Researcher: The target is the ribosomal silencing factor RsfS from Rhodospirillales.

Target sequence: MEAERKKPKSRAKKKPAPASDAARALLDLVVKTLDDNKAEEILSIDLAGKSSIADYMVIANGRSGRQVTALADYVVKAVDEAKLGPCRTEGKSAGDWVLIDAGDVIVHLFRPEVRDFYKLEKMWQADFRPGEE

Starting binder: SNDYSAEISENVLKLFRNGVEVVKLERKNGELFVRYSDGKVLILDIKEWEGYEDEFFKDVMDAVEKFLKEKGISFKKFLPFIFFFLMFILNN

A model of the two together, with the target as the first chain:
Amino acid sequence: MEAERKKPKSRAKKKPAPASDAARALLDLVVKTLDDNKAEEILSIDLAGKSSIADYMVIANGRSGRQVTALADYVVKAVDEAKLGPCRTEGKSAGDWVLIDAGDVIVHLFRPEVRDFYKLEKMWQADFRPGEE
Amino acid sequence: SNDYSAEISENVLKLFRNGVEVVKLERKNGELFVRYSDGKVLILDIKEWEGYEDEFFKDVMDAVEKFLKEKGISFKKFLPFIFFFLMFILNN
Repeated sequence: MEAERKKPKSRAKKKPAPASDAARALLDLVVKTLDDNKAEEILSIDLAGKSSIADYMVIANGRSGRQVTALADYVVKAVDEAKLGPCRTEGKSAGDWVLIDAGDVIVHLFRPEVRDFYKLEKMWQADFRPGEE
Repeated sequence: SNDYSAEISENVLKLFRNGVEVVKLERKNGELFVRYSDGKVLILDIKEWEGYEDEFFKDVMDAVEKFLKEKGISFKKFLPFIFFFLMFILNN
């Protein structure tokens, strides 16, 4: 068995920062866009203070693969029109699980059976934070 | 044709091509193990990467991508699983 240990290169550590006003605006836009376009079971997770990768993660369902793909397109369009991009998307062709990387906000869109099969919200249940109630 | 699938949990992500495991990411005792089907292992002590989360993401993603490309396996098919798992690891 060959094993390699990897360590971070020497540099000053990044400190976690509070979410900016722009990050909150992006979150609000994403959630509103998903809700307006009939996404289901929208869950927002506040990541601020834990990691520098993103401030928020959003999980939501489309009822079909085509709706998942359409929701992704709506989110990307809304973010671009608001000049809060850029966005990178992955997984749109299959429509089972789509990732949208909008920088401060990461969006995961699923068909319900995919979300249930992988138990994804249960992974976060110990730190459950309901979205906008 | 190729069928890609994954298994994901709090501490383990397994990536499969045609039902055969090709990569396993495993958190154990505060370390991330990236285990390749050729028997090689990449190990990252998660505490050592506090404040270097961007580099942690990039280095793990690059390592998995390199291996999958060498095997002619699509990295993009697995990217959402890896992204979700690493976000979970760094925040939990």

Modeller: All the complexes here are computed models, so structures and binding outcomes alike are predictions rather than measurements.

Researcher: The first step changes binder tryptophan 49 to valine, aspartate 59 to tryptophan and phenylalanine 81 to serine. What happens?

Modeller: Predicted affinity decreases sharply. The original residues contact target Lys6 through Pro8, Trp97 and Tyr118. The variant has no reliable pose, so the damage cannot be traced to one edit.

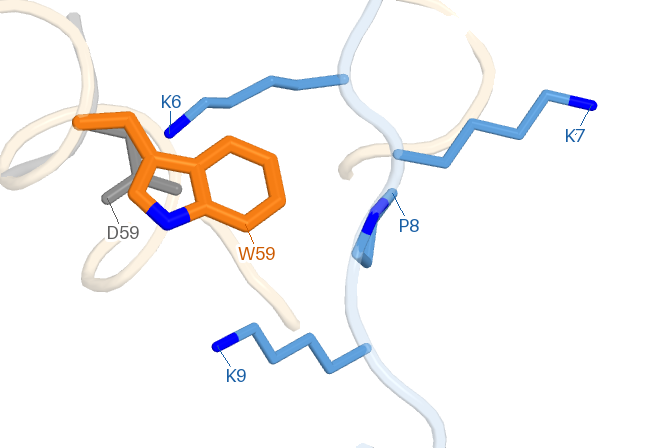
Binder aspartate 59 to tryptophan, with the old side chain gray, the new one orange and target Lys6 through Lys9 blue. Each close-up shows one of several predicted models, with close polar atoms joined by dashes; the description keeps to bonds found in a majority of the models.

Researcher: What about valine 41 to alanine, glutamate 50 to tryptophan and phenylalanine 81 to tyrosine?

Modeller: Predicted affinity holds level, and the baseline stays. Binder Ala41 keeps the backbone hydrogen bonds to target Glu2 and Glu4, which probably depend little on its side chain. Position 50 remains peripheral, and Tyr81 retains target Trp97 while losing Tyr118.

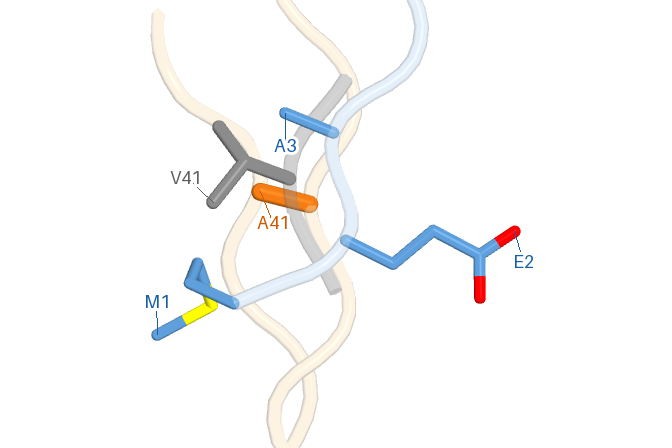
Binder valine 41 to alanine, beside target Met1, Glu2 and Ala3.

Researcher: And tryptophan 49 to valine with aspartate 54 to isoleucine?

Modeller: That is computed to be strongly unfavorable. Isoleucine cannot replace binder Asp54's salt bridge to target Lys14, though without a dependable pose that explanation is tentative.

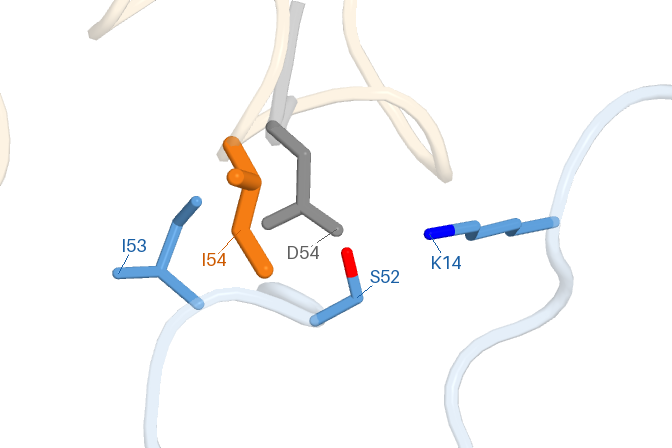
Binder aspartate 54 to isoleucine, overlaid on the earlier pose near target Lys14, Ser52 and Ile53.

Researcher: Glutamate 31 to tryptophan with tryptophan 49 to valine?

Modeller: Predicted affinity increases, and both edits enter the baseline. Binder Trp31 gives up a salt bridge to target Arg5, and Val49 only grazes target Pro8. However, the pose shifts: binder Tyr4 reaches target Trp97, while binder Asp54 and Phe57 engage target Lys50. The gain may come from this rearrangement.

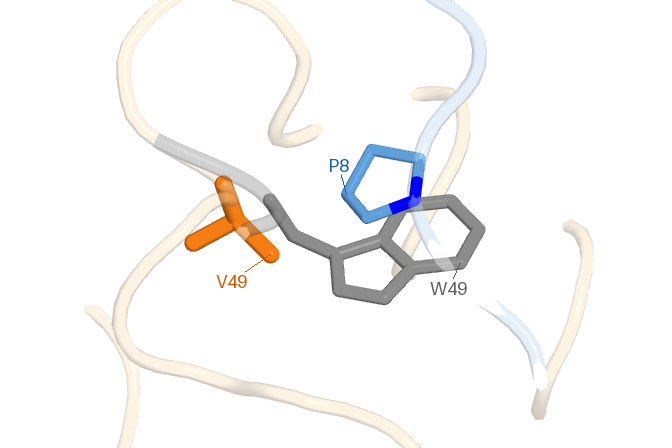
Binder tryptophan 49 to valine near target Pro8, with the old binder overlaid on the new pose.

Researcher: How do tyrosine 52 to glutamate and lysine 77 to alanine fare?

Modeller: Predicted affinity decreases. Binder Tyr52 rests against target Pro8, Ser10 and Arg11, which glutamate merely brushes. Ala77 loses contact with target Leu99 and a hydrogen bond to the Trp97 backbone. Either loss could matter.

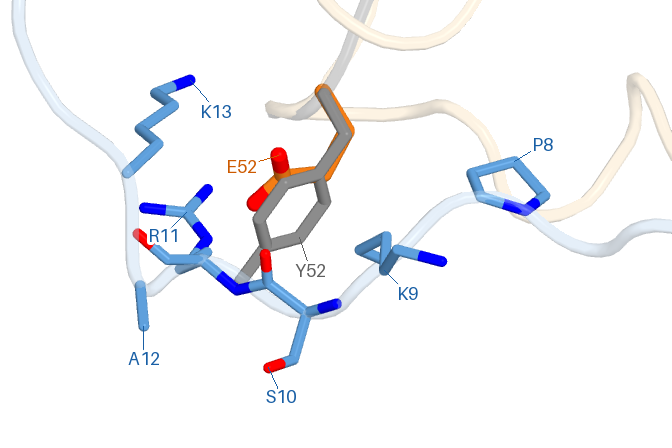
Binder tyrosine 52 to glutamate, alongside target Pro8 through Lys13.

Researcher: Leucine 42 to methionine and lysine 58 to glutamate?

Modeller: There is little change in predicted affinity, and neither edit is kept. Binder position 42 lets go of target Glu4 and Lys6, and position 58 loosens from target Lys50, suggesting these contacts are dispensable.

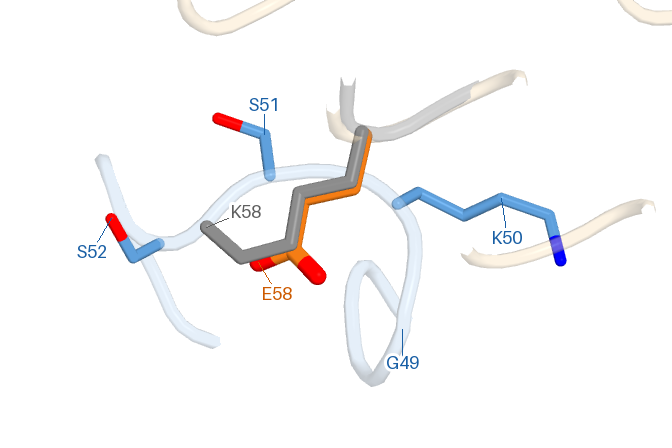
Binder lysine 58 to glutamate, near target Gly49 through Ser52.

Researcher: What of leucine 42 to asparagine with methionine 61 to glutamine?

Modeller: The pair is computed to be highly unfavorable. Binder Gln61 trades packing against target Ser51 for a hydrogen bond to the Lys50 backbone. Asn42 loses its target contacts, but so does the tolerated methionine. The cost may instead lie in making two hydrophobic positions polar.

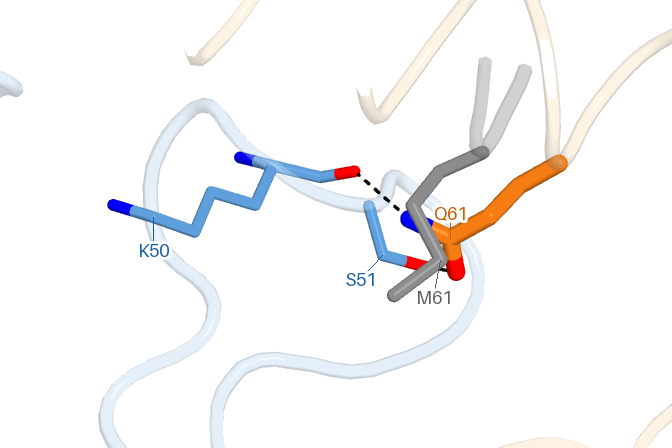
Binder methionine 61 to glutamine, beside target Lys50 and Ser51.

Researcher: Next come tyrosine 52 to phenylalanine, lysine 76 to phenylalanine and asparagine 91 to serine.

Modeller: Predicted affinity decreases greatly, with no trustworthy pose. In the baseline, binder Lys76 lies against target Ile53, Leu99 and Ile106 and forms a salt bridge with Asp101. Phenylalanine cannot supply that charge, although the other edits may contribute.

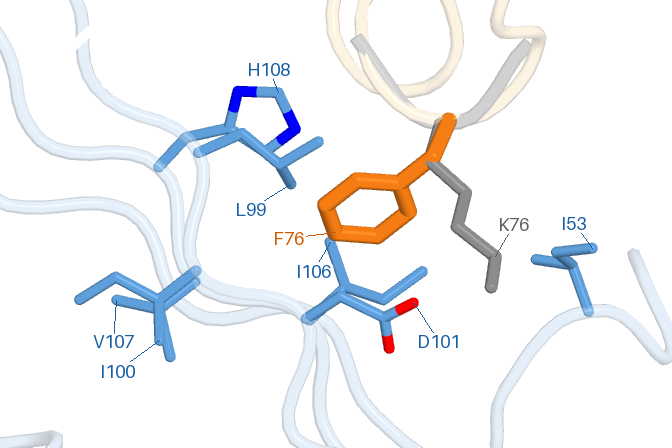
Binder lysine 76 to phenylalanine, overlaid on the earlier pose among target Ile53, Leu99, Asp101, Ile106 and His108.

Researcher: Serine 5 to valine and phenylalanine 75 to serine?

Modeller: This step is computed to be very unfavorable, and the binder's placement becomes uncertain. Binder Ser5 hardly engages the target, whereas Phe75 covers target Ile53, so losing that ring is a plausible cause.

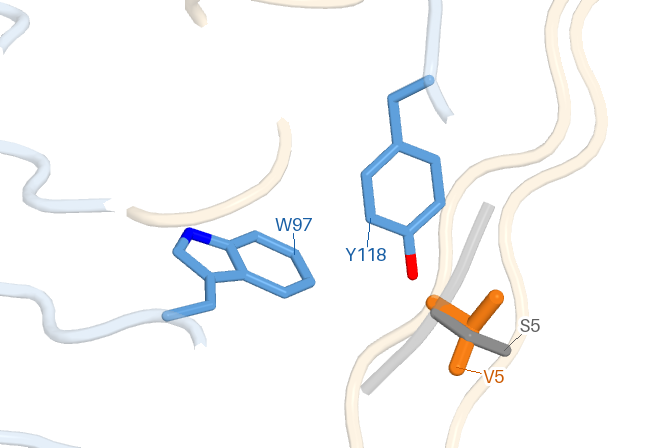
Binder serine 5 to valine, overlaid on the earlier pose near target Trp97 and Tyr118.

Researcher: What follows from isoleucine 8 to methionine, valine 49 to tyrosine and phenylalanine 57 to methionine?

Modeller: A large decrease in predicted affinity. Binder Met8 exchanges target Tyr118 for Trp97, Tyr49 settles along target Lys6 through Pro8, and Met57 moves from target Lys50 to Ile53. The pose shifts and binder Asp54 loses its salt bridge to target Lys50. The new contacts apparently do not compensate.

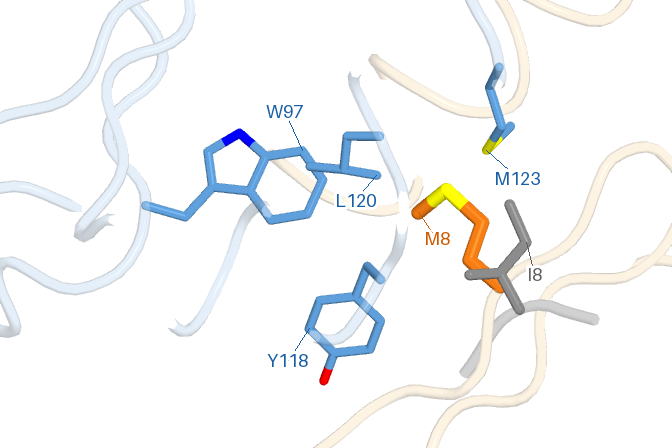
Binder isoleucine 8 to methionine, near target Trp97, Tyr118, Leu120 and Met123.

Researcher: Lysine 77 to alanine with phenylalanine 84 to alanine?

Modeller: Predicted affinity decreases steeply. Binder Phe84 sits against hydrophobic target Leu43, Ile45, Ile59 and Trp124, while alanine meets only Leu120. Ala77 also loses its hold on target Trp97 and Leu99, so the helix probably weakens at two points.

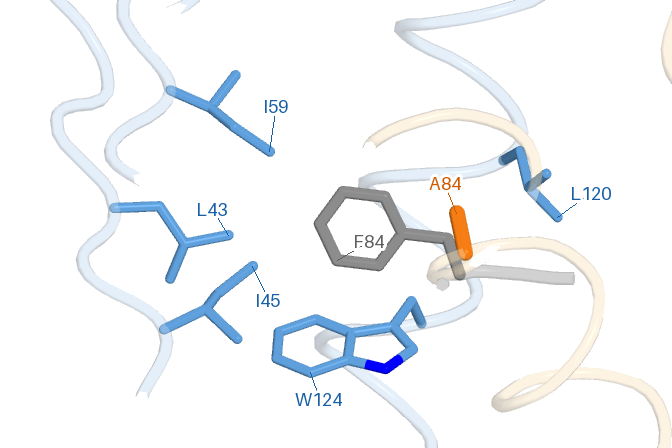
Binder phenylalanine 84 to alanine, among target Leu43, Ile45, Ile59, Leu120 and Trp124.

Researcher: And tyrosine 52 to glutamate with proline 80 to tyrosine?

Modeller: Together they are computed to be strongly unfavorable. Binder Pro80 fits against target Met57 and His108; tyrosine reaches Ile59, His108, Phe110 and Leu120 in a shifted pose. Binder Tyr4 and Ile8 lose contacts, perhaps displaced by that bulk, and Glu52 again lacks tyrosine's packing.

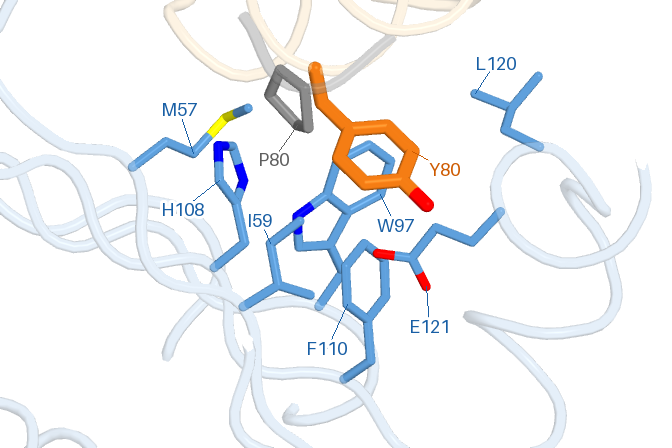
Binder proline 80 to tyrosine, near target Met57, Ile59, His108, Phe110 and Leu120.

Researcher: Lysine 40 to glycine and phenylalanine 88 to lysine?

Modeller: Predicted affinity decreases markedly, and no convincing pose emerges. Binder Lys40 normally touches target Glu2, and Phe88 lies on target Met123 and Ala126. Glycine may loosen the binder's strand, while a charge probably suits that nonpolar patch poorly.

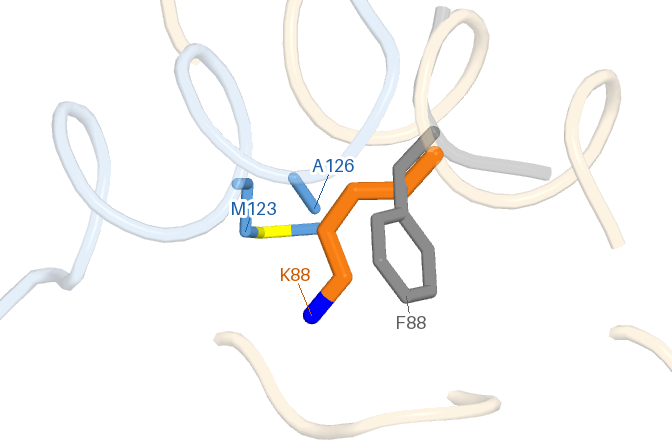
Binder phenylalanine 88 to lysine, overlaid on the earlier pose beside target Met123 and Ala126.

Researcher: What about tryptophan 31 to glutamate with phenylalanine 84 to alanine?

Modeller: This is computed to be favorable and becomes the baseline. Binder Glu31 regains its salt bridge to target Arg5, and binder Asp59 gains one to target Lys6. Ala84 retains only target Trp124. The charge pairs may outweigh the lost packing, and unlike the earlier Ala84 variant, this binder keeps Lys77.

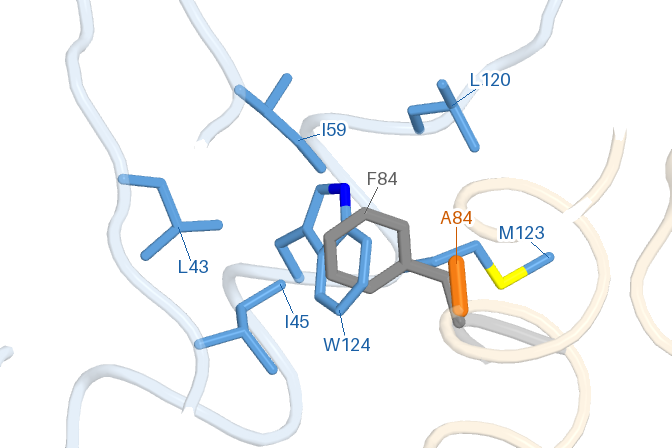
Binder phenylalanine 84 to alanine, with target Leu43, Ile45, Ile59, Leu120, Met123 and Trp124.

Researcher: Methionine 61 to arginine and serine 74 to leucine?

Modeller: Predicted affinity decreases sharply. Binder Met61 rests on target Ser51, while Ser74 skims target Glu90 and Leu99. Arginine might be repelled by nearby target Lys50, but the variant's pose is too uncertain to tell.

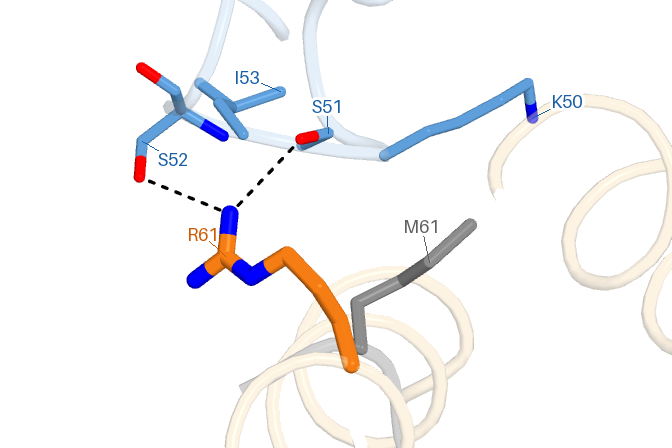
Binder methionine 61 to arginine, near target Lys50 through Ile53.

Researcher: How about alanine 6 to proline, serine 9 to aspartate and alanine 84 to phenylalanine?

Modeller: Predicted affinity increases, and all three carry forward. Binder Phe84 now contacts target Leu43, Ile45, Ile59, Leu120, Trp124 and Phe128. Pro6 keeps target Tyr118 and adds Trp97, while position 9 still only brushes target Met123. Refilling the hydrophobic pocket seems a likely contributor, though no edit is isolated.

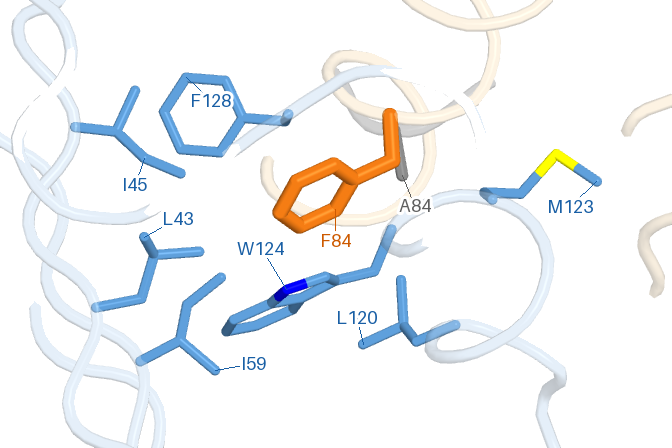
Binder alanine 84 to phenylalanine, among target Leu43, Ile45, Ile59, Leu120, Trp124 and Phe128.

Researcher: Lysine 58 to alanine and aspartate 59 to serine?

Modeller: Predicted affinity is essentially unchanged, so the baseline stands. Binder Ala58 still meets target Lys50, but Ser59 loses salt bridges to target Lys6 and Arg11. Those pairs apparently add little here, perhaps because water competes for the charges.

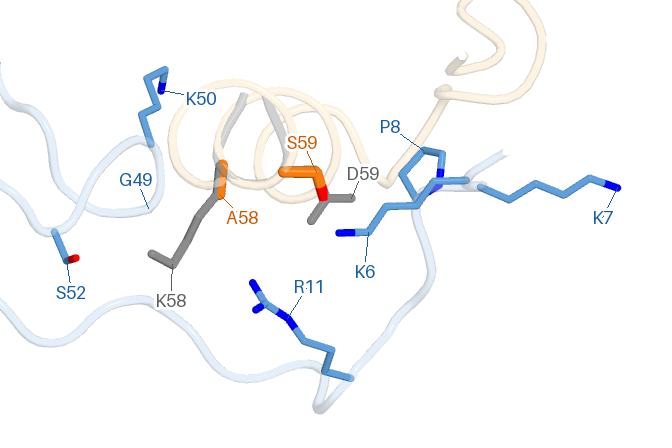
Binder lysine 58 to alanine and aspartate 59 to serine, near target Lys6, Arg11, Gly49 and Lys50.

Researcher: Which design ranks best overall?

Modeller: The current baseline, with predicted affinity far above the start. Its net edits are alanine 6 to proline, serine 9 to aspartate and tryptophan 49 to valine.

Final binder: SNDYSPEIDENVLKLFRNGVEVVKLERKNGELFVRYSDGKVLILDIKEVEGYEDEFFKDVMDAVEKFLKEKGISFKKFLPFIFFFLMFILNN

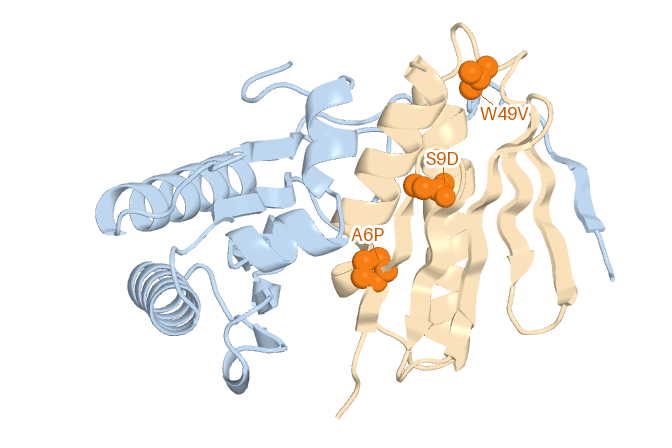
The whole final complex, with the target pale blue, the binder pale orange and side chains that differ from the start as orange spheres.

Researcher: What does this target want from a binder?

Modeller: The predictions favor a helix with a broad hydrophobic face: binder Phe84 in the pocket around target Ile45, Ile59 and Trp124, supported by binder Phe75, Phe81, Phe83 and Phe88. That helix also carries a compact Pro80, Lys76 paired with target Asp101, and Lys77 against target Trp97 and Leu99.

Along the target's N-terminal stretch, they favor backbone pairing through binder positions 41 and 43, an acidic residue at 31 facing target Arg5, and an aromatic ring at 52. Small Val49 belongs to the best combination, although it also appears in poorly ranked variants. Binder position 58 looks tolerant.

The predictions argue against polar replacements at binder positions 61, 75 and 88, extra bulk at 80, and removing the lysines at 76 and 77. Each preference is an inference from edits made in combination.